The target is a bacterial helix-turn-helix transcriptional regulator.

Target sequence: MKSNISGCSVEEAMRLLGGRWRLLIASYLIDGPRRFNDLRRDMPGISQRSLTLDLRALEEAGLVKRTVYPTAPVKVEYELTPDGERLKPVVEVMKEFGLWVKGKAPD

Starting nanobody (VHH), numbered sequentially along the chain: QVQLVESGGGLVQAGGSLRLSCAASGFTVSEAENYWYRQAPGKEREWVAAILEGGLSIEYADSVKGRFTISRDNAKNTVYLQMNSLKPEDTAVYYCYVDGDGKYWGQGTQVTVSA

Backbone model:
């Protein structure tokens, strides 16, 4: 599909990571695979629909993979792909900025 | 206290249909992963169907694909299993299972399919 965006690399990144939740989801996946309900509980305010749609978008972008383990009971986990590991430094910089923001309004 | 109560089982002839219900209390079904399992006499309990990812993702065991449909009604806090084209091989105790705050099993409902 053709895009009429500005060609700015920040804008290109935001096409992939847009919305409130996608980068936050990635941040929770940095330390390994997580189940859907674990992610949902860690992000108060996210609806299950929003989490599902954002996980689907990350999966379609090749940044997250979803694995179904045919165990008893069935288990579904999400984790960063090798391409998704590129999000680690992005999360780190965002986290540093967030700490600066929190310093303006102490805990 | 979490409770799961299955109902809707019974005796049915091959080719028939049944709808199982799993009424939940003590948690919200839309905030949990919802499953059906079954166990035939002398066999291991096996997974049948699941509603995952807030209801947008539904998975079935190969043996029931195309014949069974899992669904839920959030207003009634109930999970369903619609079983069509039943075969004698489907005879089992059917259990609902939820994985949310904790892991909880229902008591089971008997389904018997006669030839």
């Amino acid at each position: 599909m053709k895009s009429n965006i500005s060609g700015c690399s920040v804008e290109e990144a935001m096409r992939l990571l847009g919305g409130r939740w996608r980068l936050l989801i990635a941040s929770y996946l940095i330390d390994g695979p997580r189940r859907f309900n674990d992610l949902r509980r860690d992000m108060p305010g996210i609806s299950q629909r929003s989490l599902t749609l954002d996980l689907r978008a990350l999966e379609e972008a090749g940044l997250v993979k979803r694995t179904v383990y045919p165990t008893a009971p069935v288990k579904v986990e999400y984790e960063l792909t090798p391409d998704g590991e590129r999000l680690k430094p992005v999360v780190e910089v965002m986290k540093e900025f967030g700490l600066w923001v929190k310093g303006k309004a102490p805990d | 206290q979490v409770q799961l109560v299955e109902s809707g089982g019974g005796l049915v002839q091959a080719g028939g249909s049944l709808r199982l219900s799993c009424a939940a209390s003590g948690f919200t079904v839309s905030e949990a992963e919802n499953y059906w399992y079954r166990q035939a006499p002398g066999k291991e309990r096996e997974w049948v169907a699941a509603i995952l990812e807030g209801g947008l993702s539904i998975e079935y065991a190969d043996s029931v694909k195309g014949r069974f449909t899992i669904s839920r009604d959030n207003a009634k806090n109930t999970v369903y299993l619609q079983m069509n084209s039943l075969k004698p091989e489907d005879t089992a105790v059917y259990y609902c299972y939820v994985d949310g705050d904790g892991k909880y099993w229902g008591q089971g409902t008997q389904v018997t399919v006669s030839a």

Nothing here has been measured: all structures and all effects on binding are a model's predictions.

## Step 1: Positions 31 and 54

Changing the binder's glutamate 31 to glutamine in CDR1 and glycine 54 to tyrosine in CDR2 lowers computed binding. One replacement removes a charge and the other adds a ring. Neither design has a reliably placed complex, so contacts cannot explain the drop. The starting design remains the reference, on which the next variant is built.

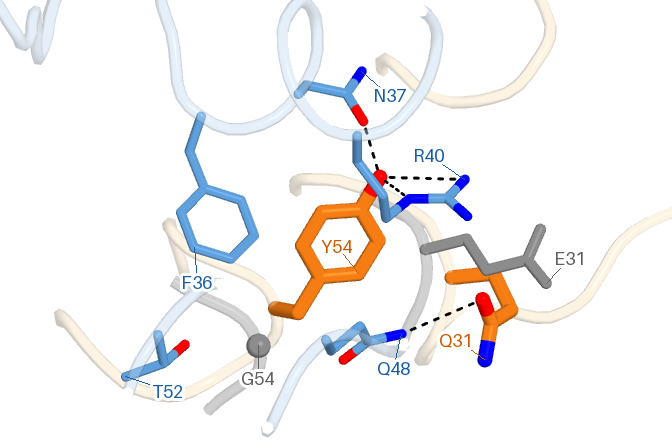
Glutamate 31 to glutamine and glycine 54 to tyrosine, with old side chains gray, new ones orange, and target residues including Arg40 and Gln48 blue. Here and below, any dashes link polar atoms that lie close in one sampled model; the discussion ignores those that don't recur across predictions.

## Step 2: Positions 32 and 52

With alanine 32 to glycine in CDR1 and leucine 52 to phenylalanine in CDR2, computed binding goes down. Glycine generally loosens a loop and phenylalanine needs more room, but the binder's placement is still too uncertain to blame either. Both are dropped.

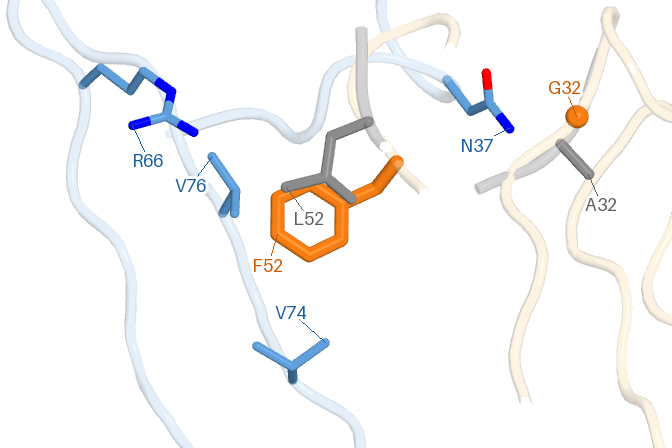
Alanine 32 to glycine and leucine 52 to phenylalanine, with target Asn37, Arg66, Val74 and Val76.

## Step 3: Position 53

Glutamate 53 to tryptophan, in CDR2, sends computed binding down. There is no dependable structure to inspect, although the result suggests that this position suits a flexible acid better than a bulky aromatic. Glu53 stays.

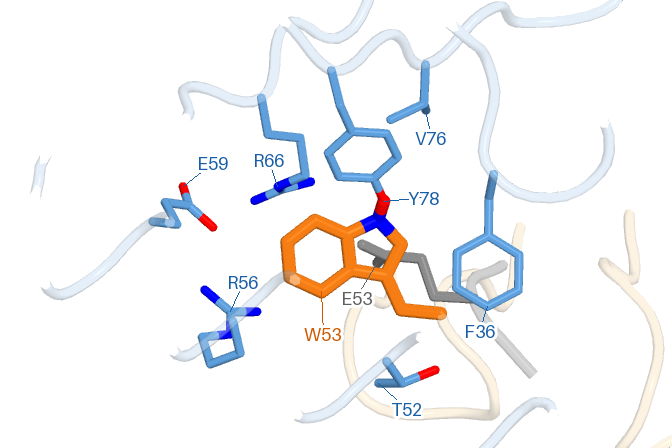
Glutamate 53 to tryptophan, with target residues including Phe36, Arg66 and Tyr78.

## Step 4: Positions 31 and 52

This step pairs glutamate 31 to threonine with leucine 52 to valine, and computed binding falls. Both new side chains are shorter and branch near the backbone. No clear binding mode emerges to show why they fare worse, and the reference is unchanged.

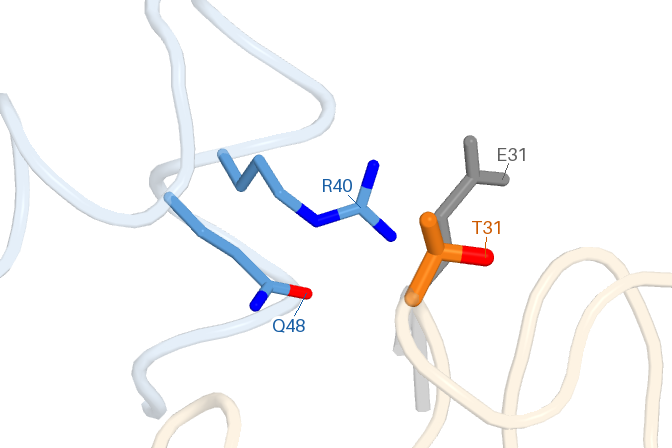
Glutamate 31 to threonine, with target Arg40 and Gln48.

## Step 5: Position 97

Tyrosine 97 to asparagine, at the base of CDR3, raises computed binding. The nanobody now takes up a defined position on the target, yet Asn97 makes no consistent contact with it. The benefit is therefore probably indirect: a smaller side chain may let the neighbouring loops settle differently. This variant becomes the reference.

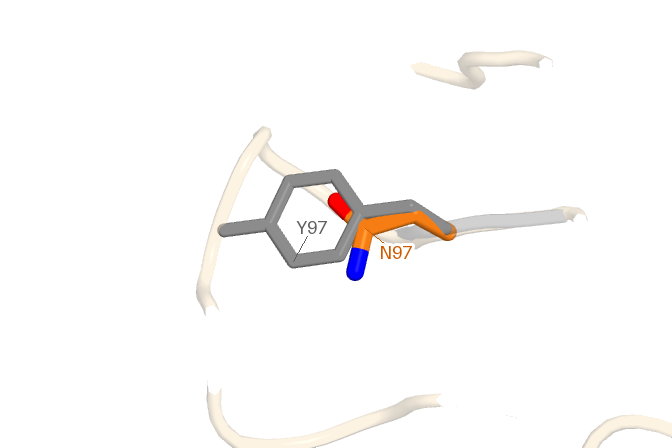
Tyrosine 97 to asparagine, with the old binder superimposed on the new complex and no target residue near enough to draw.

## Step 6: Positions 56, 57 and 100

Three replacements come together: leucine 56 to arginine and serine 57 to threonine in CDR2, and glycine 100 to tyrosine in CDR3. Computed binding goes up sharply.

In the reference, Leu56 rests against target Phe36 and Thr52. The binder's new Arg56 instead forms a salt bridge with target Glu59 and a hydrogen bond to target Tyr78. It also lies against target Arg56 and Arg66, where the salt bridge may offset the repulsion between like charges. Thr57 keeps serine's hydrogen bond to target Arg66 and, with its extra methyl group, adds packing against target Val74 and Val76.

Whereas Gly100 only grazes target Arg35 and Pro73, Tyr100 leans on target Arg40 and makes backbone hydrogen bonds to Arg40 and Arg41. Elsewhere, binder Glu31 gains hydrogen bonds with target Arg40 and Gln48, while binder Tyr35, Gly54 and Asp99 lose theirs to target Val74, Gln48 and Arg35, respectively. No single replacement can take the credit, and all three enter the reference.

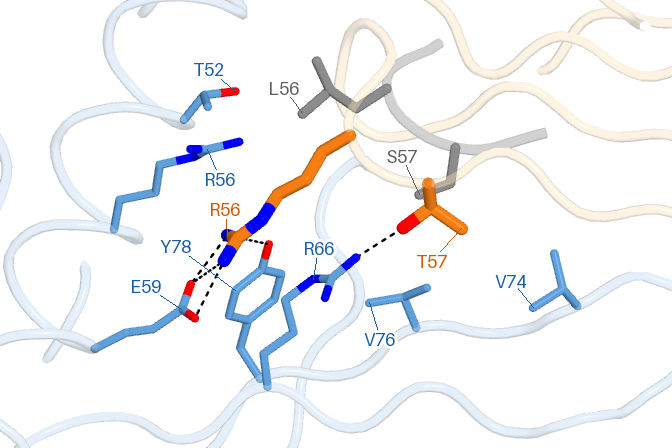
Leucine 56 to arginine and serine 57 to threonine, with target residues including Glu59, Arg66, Val74 and Tyr78.

## Step 7: Position 35

After tyrosine 35 to aspartate, at the end of CDR1, computed binding drops steeply. Tyr35 sits against target Pro73, a favourable pairing of rings that a short, charged side chain cannot reproduce. The variant has no reliable placement, which suggests that the tyrosine helps seat the binder. Tyr35 is retained.

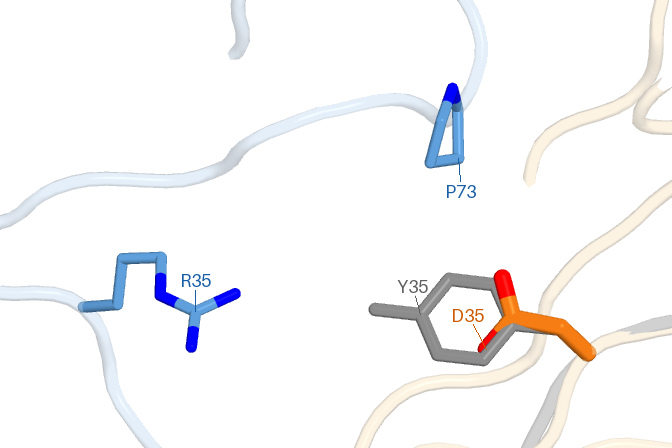
Tyrosine 35 to aspartate, with the variant superimposed on the earlier complex beside target Arg35 and Pro73.

## Step 8: Positions 55 and 99

Glycine 55 to aspartate in CDR2 and aspartate 99 to glutamate in CDR3 together move computed binding up. Asp99 has a salt bridge with target Arg41 and a backbone hydrogen bond to target Asn37; the longer Glu99 pairs with target Arg35 instead. Binder Tyr100 also gives up its backbone bond to Arg41.

Position 55 has no lasting target contact before or after, although added negative charge may suit this arginine-rich surface. Either replacement could account for the gain, and both are carried into the new reference.

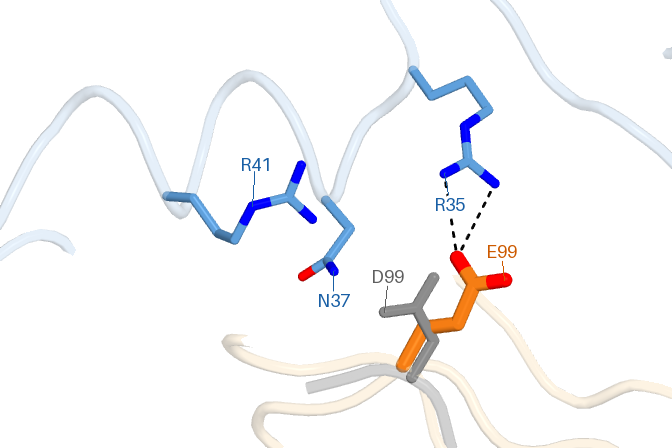
Aspartate 99 to glutamate, with target Arg35, Asn37 and Arg41.

## Step 9: Positions 53, 56 and 57

CDR2 takes glutamate 53 to threonine, arginine 56 to histidine and threonine 57 to valine, and computed binding goes far down. The model can no longer place the binder with confidence.

In the reference, Glu53 forms a salt bridge with target Arg66, hydrogen-bonds to Tyr78, lies against Phe36 and Val76, and makes a backbone bond to Gln48. Threonine lacks its charge and reach. Histidine is a poorer partner than arginine for target Glu59, and valine has no hydroxyl to offer target Arg66. The replacements probably dismantle this polar network, and none is kept.

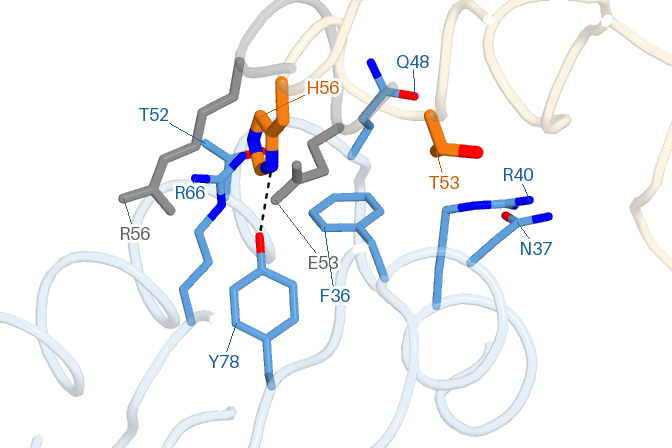
Glutamate 53 to threonine and arginine 56 to histidine, with target residues including Phe36, Gln48, Arg66 and Tyr78.

## Step 10: Positions 34 and 103

Asparagine 34 to leucine in CDR1, with lysine 103 to glutamate in CDR3, leaves computed binding about level. Neither position engages the target steadily in either design, which may be why even a charge reversal matters little. Binder Leu52 gains packing against target Val74, while binder Arg56 loses its hydrogen bond to target Tyr78. The reference stands.

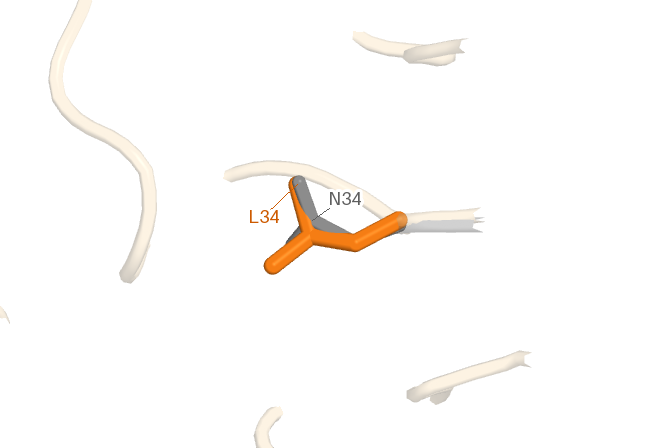
Asparagine 34 to leucine, with no target residue near enough to draw.

## Step 11: Position 101

With aspartate 101 to tyrosine in CDR3, computed binding goes down. Asp101 only brushes target Arg40 and Arg41. The tyrosine settles against Arg41, but its neighbour Tyr100 loses the backbone hydrogen bond to Arg40. The added packing apparently fails to repay the loss of that bond, or of a negative charge near the arginines, and Asp101 stays.

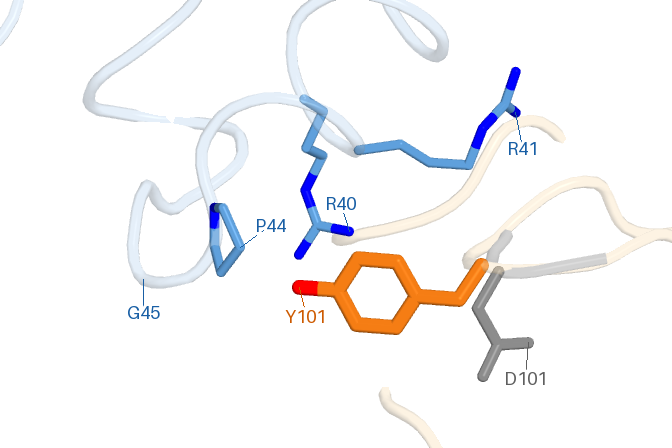
Aspartate 101 to tyrosine, with target Arg40, Arg41, Pro44 and Gly45.

## Step 12: Positions 56, 57 and 99

Arginine 56 to leucine, threonine 57 to serine and glutamate 99 to aspartate restore three starting residues. Computed binding falls heavily, and the complex becomes uncertain. Leucine cannot form the salt bridge with target Glu59, serine offers less surface to target Val74 and Val76, and aspartate has less reach toward target Arg35. Any of these may contribute, and the variant is set aside.

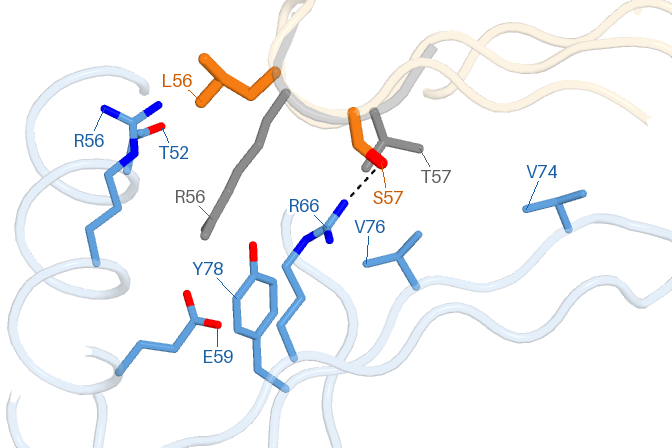
Arginine 56 to leucine and threonine 57 to serine, with target residues including Glu59, Arg66, Val74 and Val76.

## Step 13: Position 100

Tyrosine 100 to lysine brings computed binding down by a wide margin. In the current reference, Tyr100 lies against target Arg40 and makes backbone hydrogen bonds to Asn37 and Arg40. Lys100 makes backbone bonds to Asn37 and Arg41 but loses the packing. An aromatic ring is a good neighbour for arginine, whereas another positive charge is probably repelled.

The effect spreads: binder Glu31 loses its packing against target Ser47 and Gln48, and binder Glu53 its backbone bond to Gln48, although binder Ser30 gains one there. Tyr100 is kept.

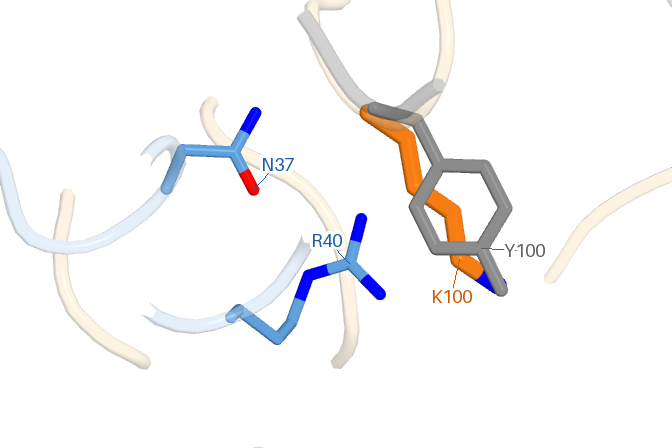
Tyrosine 100 to lysine, with target Asn37 and Arg40.

## Step 14: Positions 31, 52 and 54

When glutamate 31 to aspartate is combined with leucine 52 to tyrosine and glycine 54 to threonine, computed binding drops sharply. No trustworthy placement remains.

In the reference, Glu31 lies against target Ser47 and Gln48, hydrogen-bonds to the Gln48 backbone, and bonds through its own backbone to target Arg40. Aspartate may be too short for this arrangement. Leu52 skims target Val74 and Val76, and Gly54 skims Gln48, so larger residues might crowd the interface. These causes cannot be separated, and all three replacements are dropped.

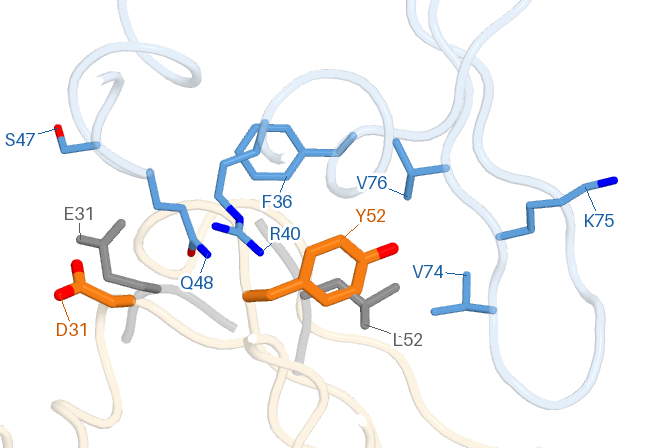
Glutamate 31 to aspartate and leucine 52 to tyrosine, with target residues including Ser47, Gln48, Val74 and Val76.

## Step 15: Positions 33 and 56

Glutamate 33 to glutamine in CDR1 accompanies arginine 56 to leucine, and computed binding goes down steeply. Gln33 preserves the packing against target Asn37 and adds a hydrogen bond to it, but gives up a negative charge. Leu56 still touches target Arg66, without arginine's bonds to target Glu59 and Tyr78. Binder Glu53 also loses its packing against target Val76 and its backbone bond to Gln48, while binder Ser30 gains a bond to Gln48.

Losing the arginine is a plausible cause, consistent with steps 9 and 12, although none of these variants changes it alone. The reference holds.

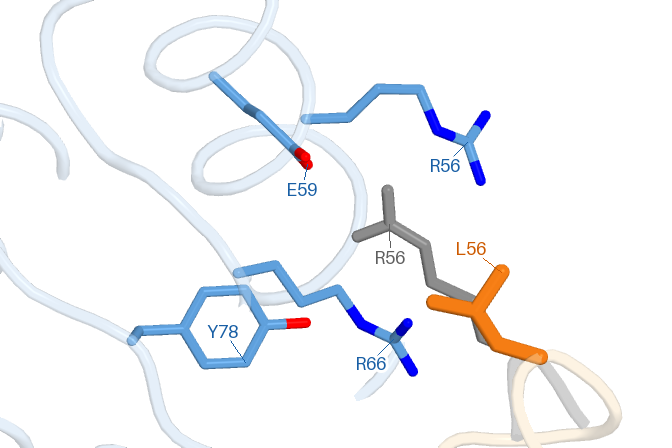
Binder arginine 56 to leucine, with target Arg56, Glu59, Arg66 and Tyr78.

## Step 16: Position 54

Glycine 54 to leucine lowers computed binding. Where glycine hardly meets target Gln48, leucine makes a backbone hydrogen bond to it and rests against both Gln48 and Arg49. Binder Ser30 also gains a backbone bond to Gln48, but binder Glu31 loses its own to target Arg40. The added bulk may shift the loops at a cost greater than the new contacts repay, so Gly54 remains.

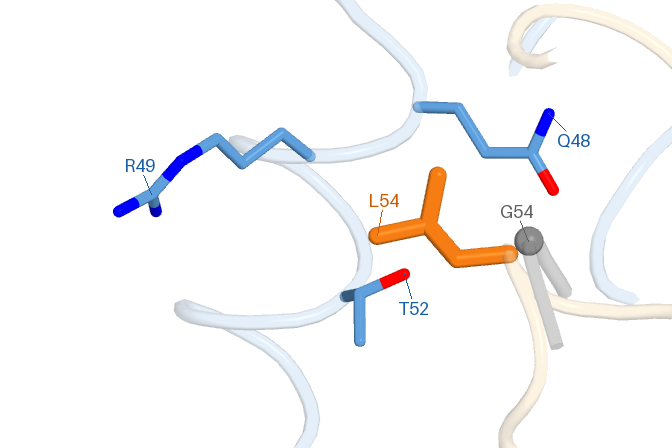
Glycine 54 to leucine, with target Gln48, Arg49 and Thr52.

## The resulting design

The best design is the reference established in step 8, which differs from the start by Asp55, Arg56, Thr57, Asn97, Glu99 and Tyr100. Its computed binding is far above that of the starting nanobody, and its interface is predicted with confidence.

Final sequence: QVQLVESGGGLVQAGGSLRLSCAASGFTVSEAENYWYRQAPGKEREWVAAILEGDRTIEYADSVKGRFTISRDNAKNTVYLQMNSLKPEDTAVYYCNVEYDGKYWGQGTQVTVSA

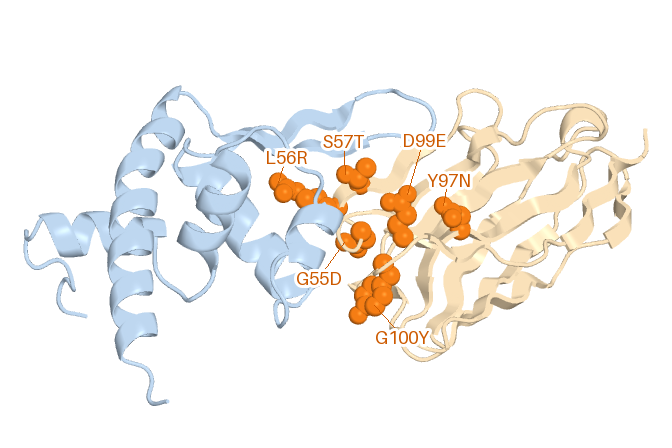
The whole final complex, with the target pale blue, the binder pale orange, and side chains that differ from the start as orange spheres.

## What the target wants

The predictions favor a binder that meets this arginine-rich surface mainly with acidic and aromatic side chains. In CDR2, they favor a glutamate at 53 and a threonine at 57, both of which bond to target Arg66 while covering nearby hydrophobic residues. An arginine at binder position 56 is the exception, probably because it reaches target Glu59. In CDR3, they favor a tyrosine at 100 against target Arg40, a glutamate at 99 paired with target Arg35, and asparagine over tyrosine at 97, away from direct contact. The evidence for positions 56, 57 and 99 comes only from combined replacements.

In CDR1, the modelled interface uses Glu31 at target Ser47 and Gln48, Glu33 at target Asn37, and the ring of Tyr35 at target Pro73. The binder's framework Trp47 covers the same target loop from Ala72 to Val74, and binder Glu59 also rests against Val74.

The predictions disfavor lysine at 100, aspartate at 35, aromatic rings in place of the acids at 53 and 101, and bulk at 54. Added contact does not by itself raise computed binding: at positions 54 and 101, a larger side chain touches more of the target, but a backbone hydrogen bond is lost elsewhere and the design fares worse.